# Mutating a minibinder against ribosomal protein bS6

The target is small ribosomal subunit protein bS6 from a Spirochaetota bacterium.

Target sequence: MNKYELIVILRPSDKLESLKEKVREILKKNQVVIESDDPWGIRSLAYTIDRANDGYYEYFIAQINPTAVSNIIAEFRLQPDILRYLFVKLPTLSKTA

Starting binder: NKEELKRLRKEVRKHLRRLGRILERGKIDDEKVVFLRISEGVDALLKLDKNGNLRILLAKEDFSIIVEAKVKSIKDFEKAAEDFEELYKEAQ

The two are predicted to dock like this:
Amino acid sequence: MNKYELIVILRPSDKLESLKEKVREILKKNQVVIESDDPWGIRSLAYTIDRANDGYYEYFIAQINPTAVSNIIAEFRLQPDILRYLFVKLPTLSKTA
Amino acid sequence: NKEELKRLRKEVRKHLRRLGRILERGKIDDEKVVFLRISEGVDALLKLDKNGNLRILLAKEDFSIIVEAKVKSIKDFEKAAEDFEELYKEAQ
């Protein structure tokens, strides 16, 4: 298990709440332990993604087995309304000013 | 990968300069978040809150990078970009 920051960007549609539940279902299926869950909410996108101009951002801190990350990504790709996702493995290369 | 670094530098600095102009105009009234697809499997995210807390994230299969800075002026954004690019080079 490694610690990750996971950011997911979801299409802000009338199906948003069920998509949030699908994301959590995928994470649970892959034995992910969510340490924190911080909804950043709806934000404008810097460019259009799949005809979306806005995205719903959710931020997780989670324990994820590195060997499960590829399967989580494969499952996320099956959901067209999951626009983007970012897995940031911790500890990472970092600098604080 | 020299082409990846060139694209990453171009895109990150472009958006950091835009965020710096917004800050200088005093128009940070909510969090600004910018997602960047640099290339397949290489993503960056820039976050700036209304208090001037900047985060630059890079996610790549082999490593990740975080730069955090308190920014008050365009010079602070340029420093953060330099730190980010230096960490990327060290990770290669």

Every structure and outcome here is a computed view of the interface, not a lab result.

## 1. E31K and L36G

The binder with E31K and L36G is predicted to be a much weaker hit than the running best, which is the starting design. Binder loop residue E31 forms a salt bridge with target R43, while L36, in strand 1, only grazes target Y47. The candidate has no reliable pose. Lysine could repel R43 and glycine could loosen the strand, but their effects can't be separated.

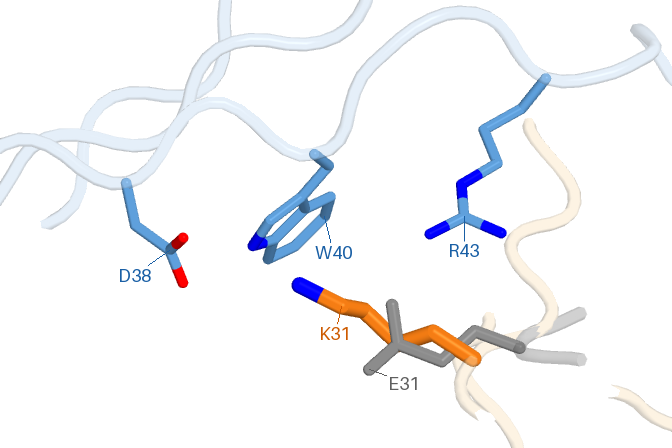
E31K near target D38, W40 and R43, with the old side chain gray, the new one orange and target residues blue. Only one of the repeated predictions is pictured each time, with dashes for its possible hydrogen bonds; some don't hold up in repeat predictions, and the text doesn't count them.

## 2. A69D and D83Y

Bottom line on A69D with D83Y: far poorer predicted binding. In the running best, D83 in helix 2 lies against target K95 and pairs with its charge, and A69 in strand 4 brushes target A97. Tyrosine can't make that salt bridge, and aspartate is a poor strand former. Either might explain why the candidate finds no dependable placement.

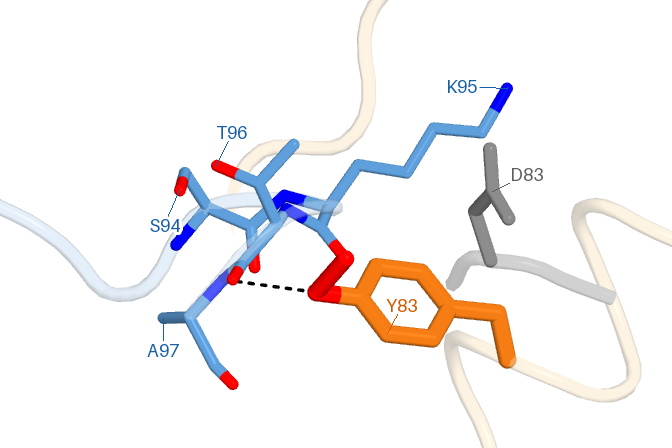
D83Y beside target S94, K95, T96 and A97.

## 3. F35W and L45Y

Should F35W and L45Y be adopted, the target is expected to be held much more weakly. Binder F35 (strand 1) rests on target I9, R84 and L86, and binder L45 (strand 2) on I7, W40 and L86. Both replacements are larger and bring a polar group to this mostly hydrophobic patch. Crowding is plausible, though the pose is too uncertain to show it.

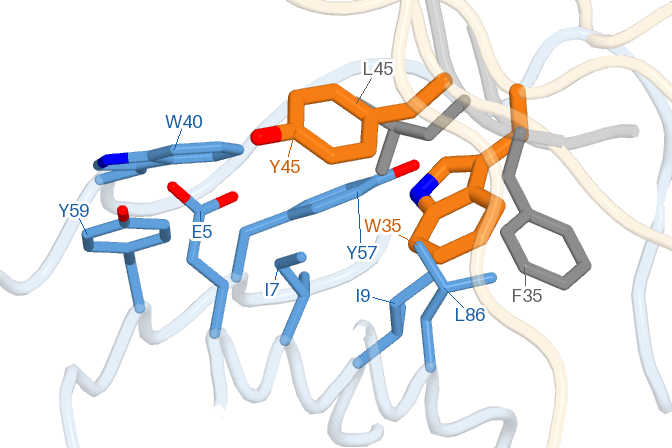
F35W and L45Y overlaid on the earlier pose, near target I7, I9, W40 and L86.

## 4. I66G and D83E

Here I66G and D83E are examined. Predicted binding is greatly diminished by the pair. Binder I66, in strand 4, touches target V88 and T92, and its backbone hydrogen-bonds to those of L93 and K95. No convincing pose remains. Glycine may make the strand too flexible to pair well, while glutamate keeps the charge facing target K95 but changes its reach.

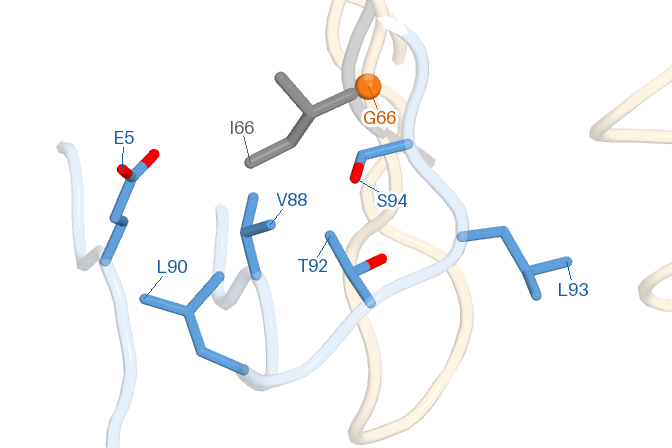
I66G overlaid on the earlier pose, near target V88, T92 and L93.

## 5. L36R and E68D

The binder with L36R and E68D is a weaker predicted hit than the running best. Binder L36 has little contact with target Y47, whereas E68 continues strand 4's backbone pairing with target K95 and A97. Aspartate could make the same bonds but favors strands less, and arginine puts charge at a hydrophobic position. Without a trustworthy pose, both explanations are guesses.

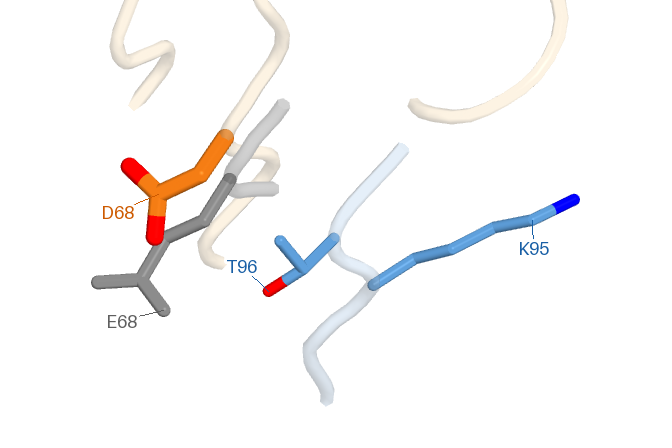
E68D beside target K95 and T96.

## 6. L57D

Bottom line on L57D: poorer predicted binding. Binder L57, in strand 3, sits against target L86, and the aspartate version has no well-defined pose. This mutation comes alone, so it accounts for the drop. The likely reason is the cost of taking a carboxylate out of water and placing it against a hydrophobic surface.

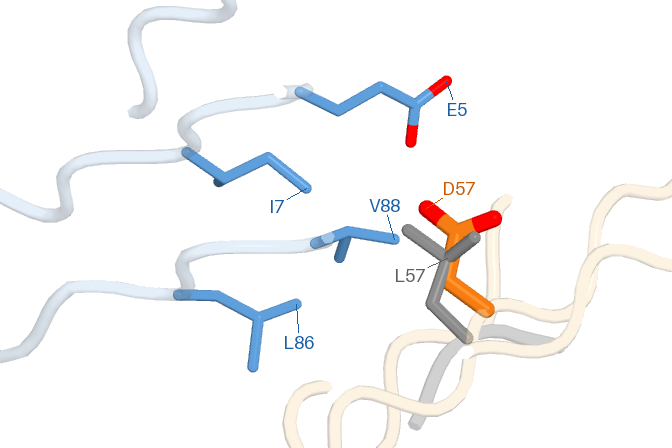
L57D near target E5, I7, L86 and V88.

## 7. E31W

Should E31W be adopted, the target is predicted to be held far more weakly. Tryptophan removes the binder loop's salt bridge from position 31 to target R43, and no credible pose emerges. An aromatic ring can stack on arginine in principle, but this large, rigid one may not fit here.

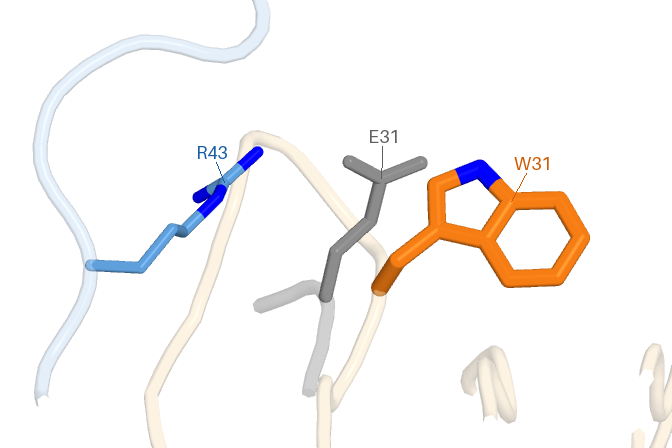
E31W overlaid on the earlier pose, next to target R43.

## 8. S39G

Here S39G is examined. Predicted binding is essentially unaffected by it. Neither serine nor glycine at this strand 1 position keeps a lasting contact with the target. Elsewhere, binder H15 and R18 gain hydrogen bonds to target Y47, and H15 also leans on it, while binder V33 leaves target W40 and binder F35 leaves I9. These shifts may cancel. The starting design remains the running best.

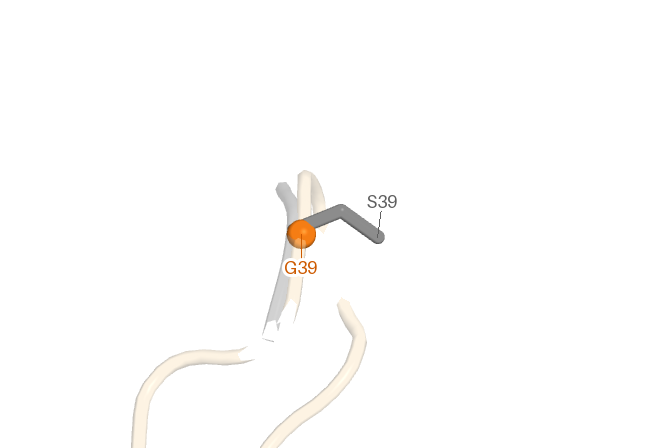
S39G with the old binder overlaid on the new pose, and no target residue close enough to draw.

## 9. E31Q and S64L

The binder with E31Q and S64L is modelled as a much weaker hit than the running best. Binder S64, in strand 4, nestles against target V88, hydrogen-bonds to the K89 backbone, and uses its own backbone to bond with T92 and L93. Leucine is bulkier and has no hydroxyl, while glutamine at 31 neutralizes the partner of target R43. The pose becomes uncertain, and either change could be responsible.

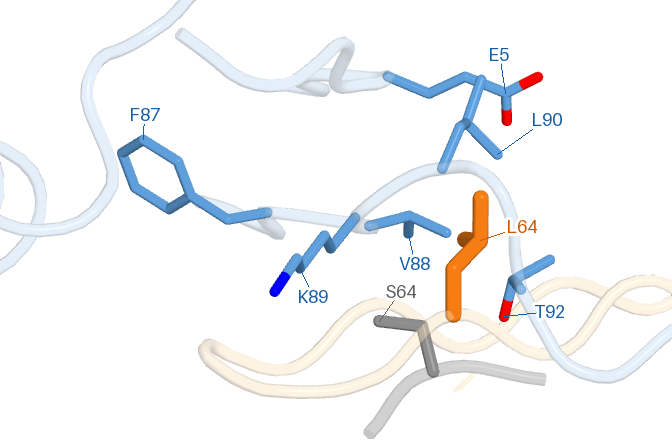
S64L overlaid on the earlier pose, near target V88, K89 and T92.

## 10. E68M and L87F

Bottom line on E68M with L87F: much poorer computed binding. Binder L87, in helix 2, touches target S94, and phenylalanine may be too bulky there. E68 holds target K95 and A97 through its backbone, which methionine should also manage. That makes L87F the likelier suspect, but it isn't isolated and no firm pose is available.

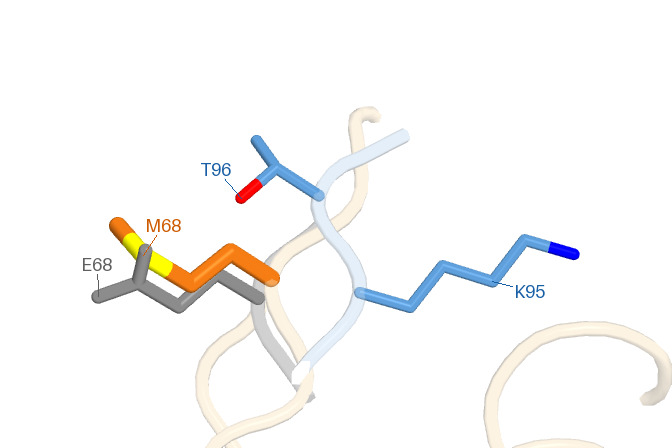
E68M overlaid on the earlier pose, beside target K95 and T96.

## 11. R37Q and L87F

Should R37Q and L87F be adopted, the predicted hold on the target will be far weaker. Binder R37, in strand 1, makes a backbone hydrogen bond to target Y47 and lies near the like-charged R84. Glutamine should ease that repulsion, yet the candidate has no settled pose. L87F, at the contact with target S94, recurs from candidate 10, which adds suspicion without proving it responsible.

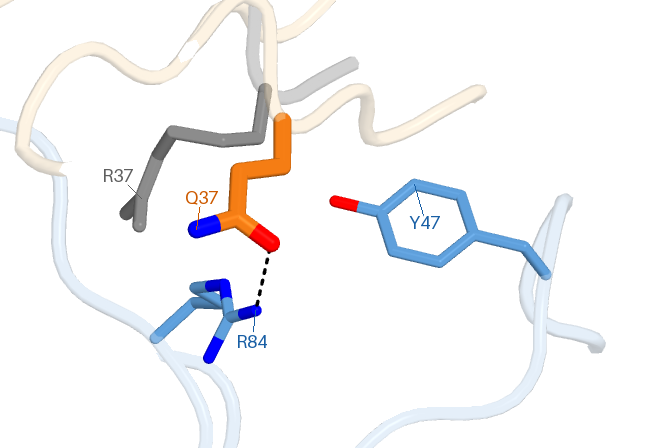
R37Q near target Y47 and R84.

## 12. I66A and K79R

Here I66A and K79R are examined. Predicted binding is greatly enhanced by the pair, and this becomes the running best. Binder A66 gives up isoleucine's contact with target V88 but keeps T92 and the backbone bonds to L93 and K95. In helix 2, K79 sat near the like-charged target K95, whereas R79 has no persistent target contact.

Binder F63 now reaches target L93, although binder L57 loses L86, and binder S64 and I65 lose their backbone bonds to T92. Alanine may let the target's tail settle better without glycine's floppiness, or reduced repulsion may help. Neither mutation can take the credit alone.

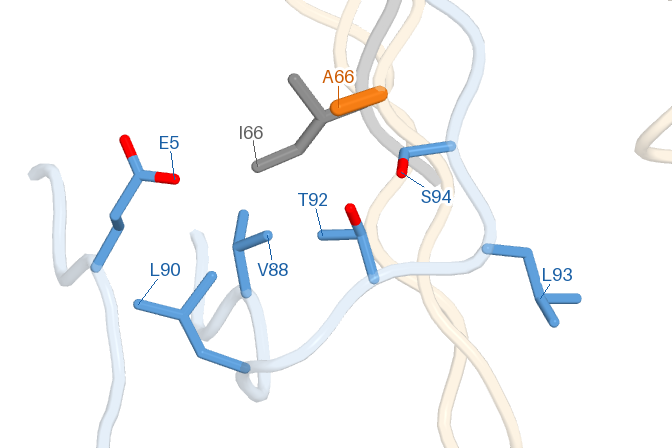
I66A near target V88, T92, L93 and S94.

## 13. E31M

The binder with E31M is a stronger predicted hit than the running best and replaces it, keeping I66A and K79R. In the previous best, E31 has both a salt bridge and a backbone hydrogen bond to target R43. Methionine drops the bridge, keeps the backbone bond, and lies against target W40 and R43. Binder S64 also gains packing with target T92, as does binder I65 with L93.

So this salt bridge is dispensable. A slender, flexible side chain seems able to fit along the ring and the arginine where tryptophan may not.

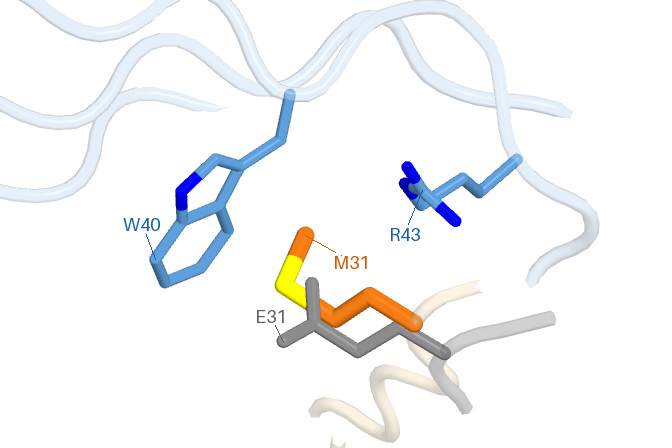
E31M beside target W40 and R43.

## 14. M31V and S64Q

Bottom line on M31V with S64Q: far poorer predicted binding. Binder V31 retains the backbone bond to target R43 but no longer packs with it or W40, probably because valine is too short. Binder Q64 keeps only target V88, losing T92 and the hydrogen bonds to K89 and L93. Binder L45 also leaves target I7, and F63 leaves L93. Both mutated sites suffer, so the blame can't be assigned.

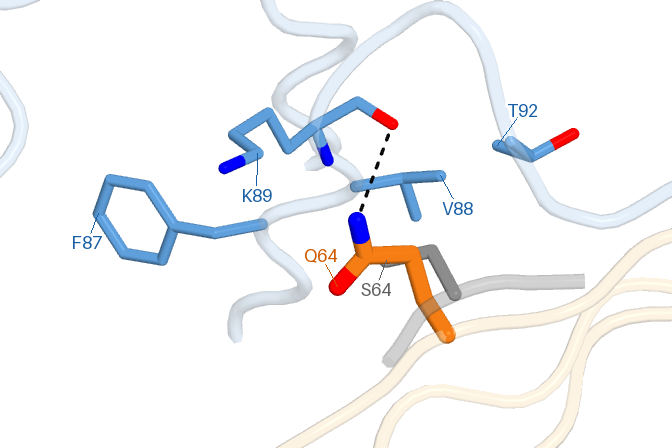
S64Q near target F87, V88, K89 and T92.

## 15. M31Y and K47L

Should M31Y and K47L be adopted, the target is expected to be held much more weakly. Binder Y31 still touches target R43 but loses W40 and the backbone bond. In strand 2, L47 contacts target W40 just as lysine did. Binder V33 and L45 both come off W40, and R37 loses its bond to target Y47. A rigid ring at 31 may displace the binder, echoing E31W, though K47L could contribute.

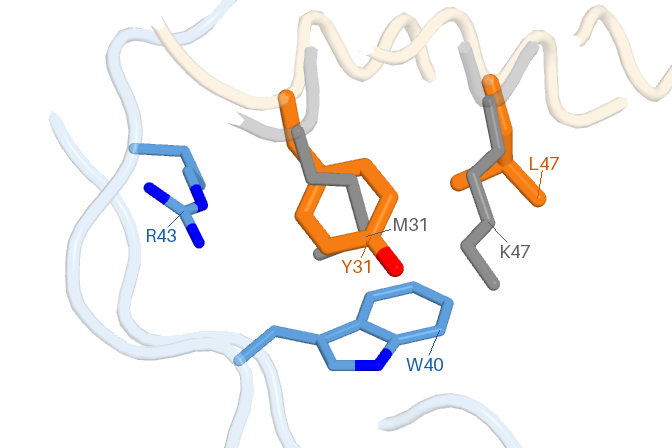
M31Y and K47L near target W40 and R43.

## 16. A59R and S64R

Here A59R and S64R are examined. Modelled binding is sharply diminished by them. Binder R59, in strand 3, still touches target L86, but brings a long, charged side chain to a hydrophobic spot. Binder R64 keeps target V88, T92 and the L93 backbone pairing, yet loses the hydrogen bond to K89, and binder F63 slips off L93. Serine's small size and hydroxyl may matter, although position 64 is never changed alone.

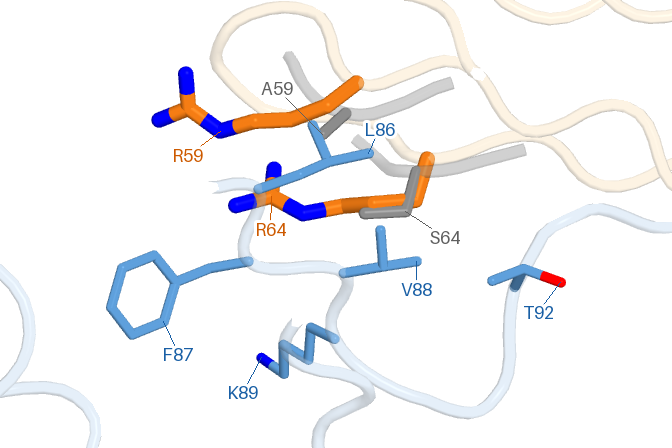
S64R and A59R near target L86, V88, K89 and T92.

## 17. E68L

The binder with E68L is predicted to be a comparable hit to the running best, and the mutation isn't kept. Binder L68 preserves the backbone bonds to target K95 and A97, while binder I65 loses its contact with L93. Position 68 appears to work through its main chain, so a strand-friendly residue can replace the charge.

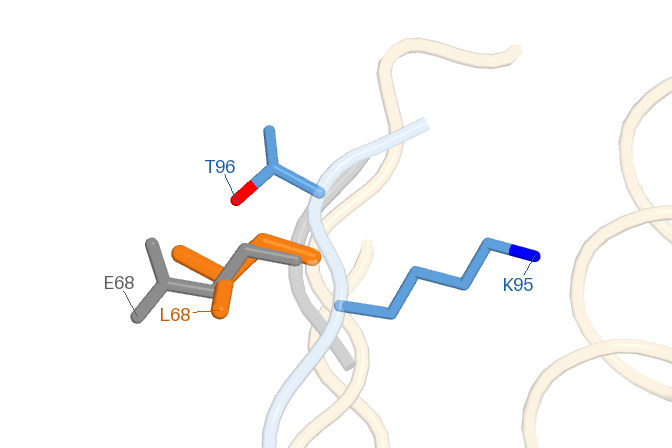
E68L beside target K95 and T96.

## The overall best and what bS6 wants

The best design is candidate 13, carrying E31M, I66A and K79R. It is predicted to bind far better than the starting design, with a confidently modelled interface.

Final binder: NKEELKRLRKEVRKHLRRLGRILERGKIDDMKVVFLRISEGVDALLKLDKNGNLRILLAKEDFSIAVEAKVKSIKDFERAAEDFEELYKEAQ

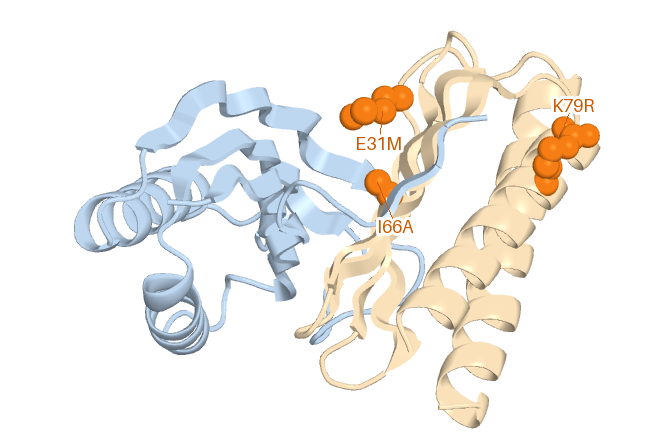
The final complex, with the target pale blue, the binder pale orange and the side chains that differ from the start as orange spheres.

The predictions favor hydrophobic cover for target I7, I9, L86 and V88, supplied by binder F35, L45, L57 and A59. Aspartate at 57 is disfavored, as is enlarging 35 and 45 together. At target W40 and R43, they favor flexible methionine at binder 31, with V33 alongside and K47 on W40. Every candidate with an aromatic ring at 31 fares much worse.

They also favor backbone pairing between binder strand 4 and the target's tail at L93, K95 and A97. The best design has small residues at 64 and 66: serine, which bonds to the K89 backbone, and alanine, introduced together with R79. Position 68 accepts glutamate or leucine. Around these contacts, binder D30, R55 and D83 form salt bridges with target R43, E5 and K95 respectively, and binder L87 rests on S94.

On the weaker evidence of paired mutations, the predictions favor keeping D83 and avoiding larger residues at 64, glycine at 66, arginine at 59 and phenylalanine at 87.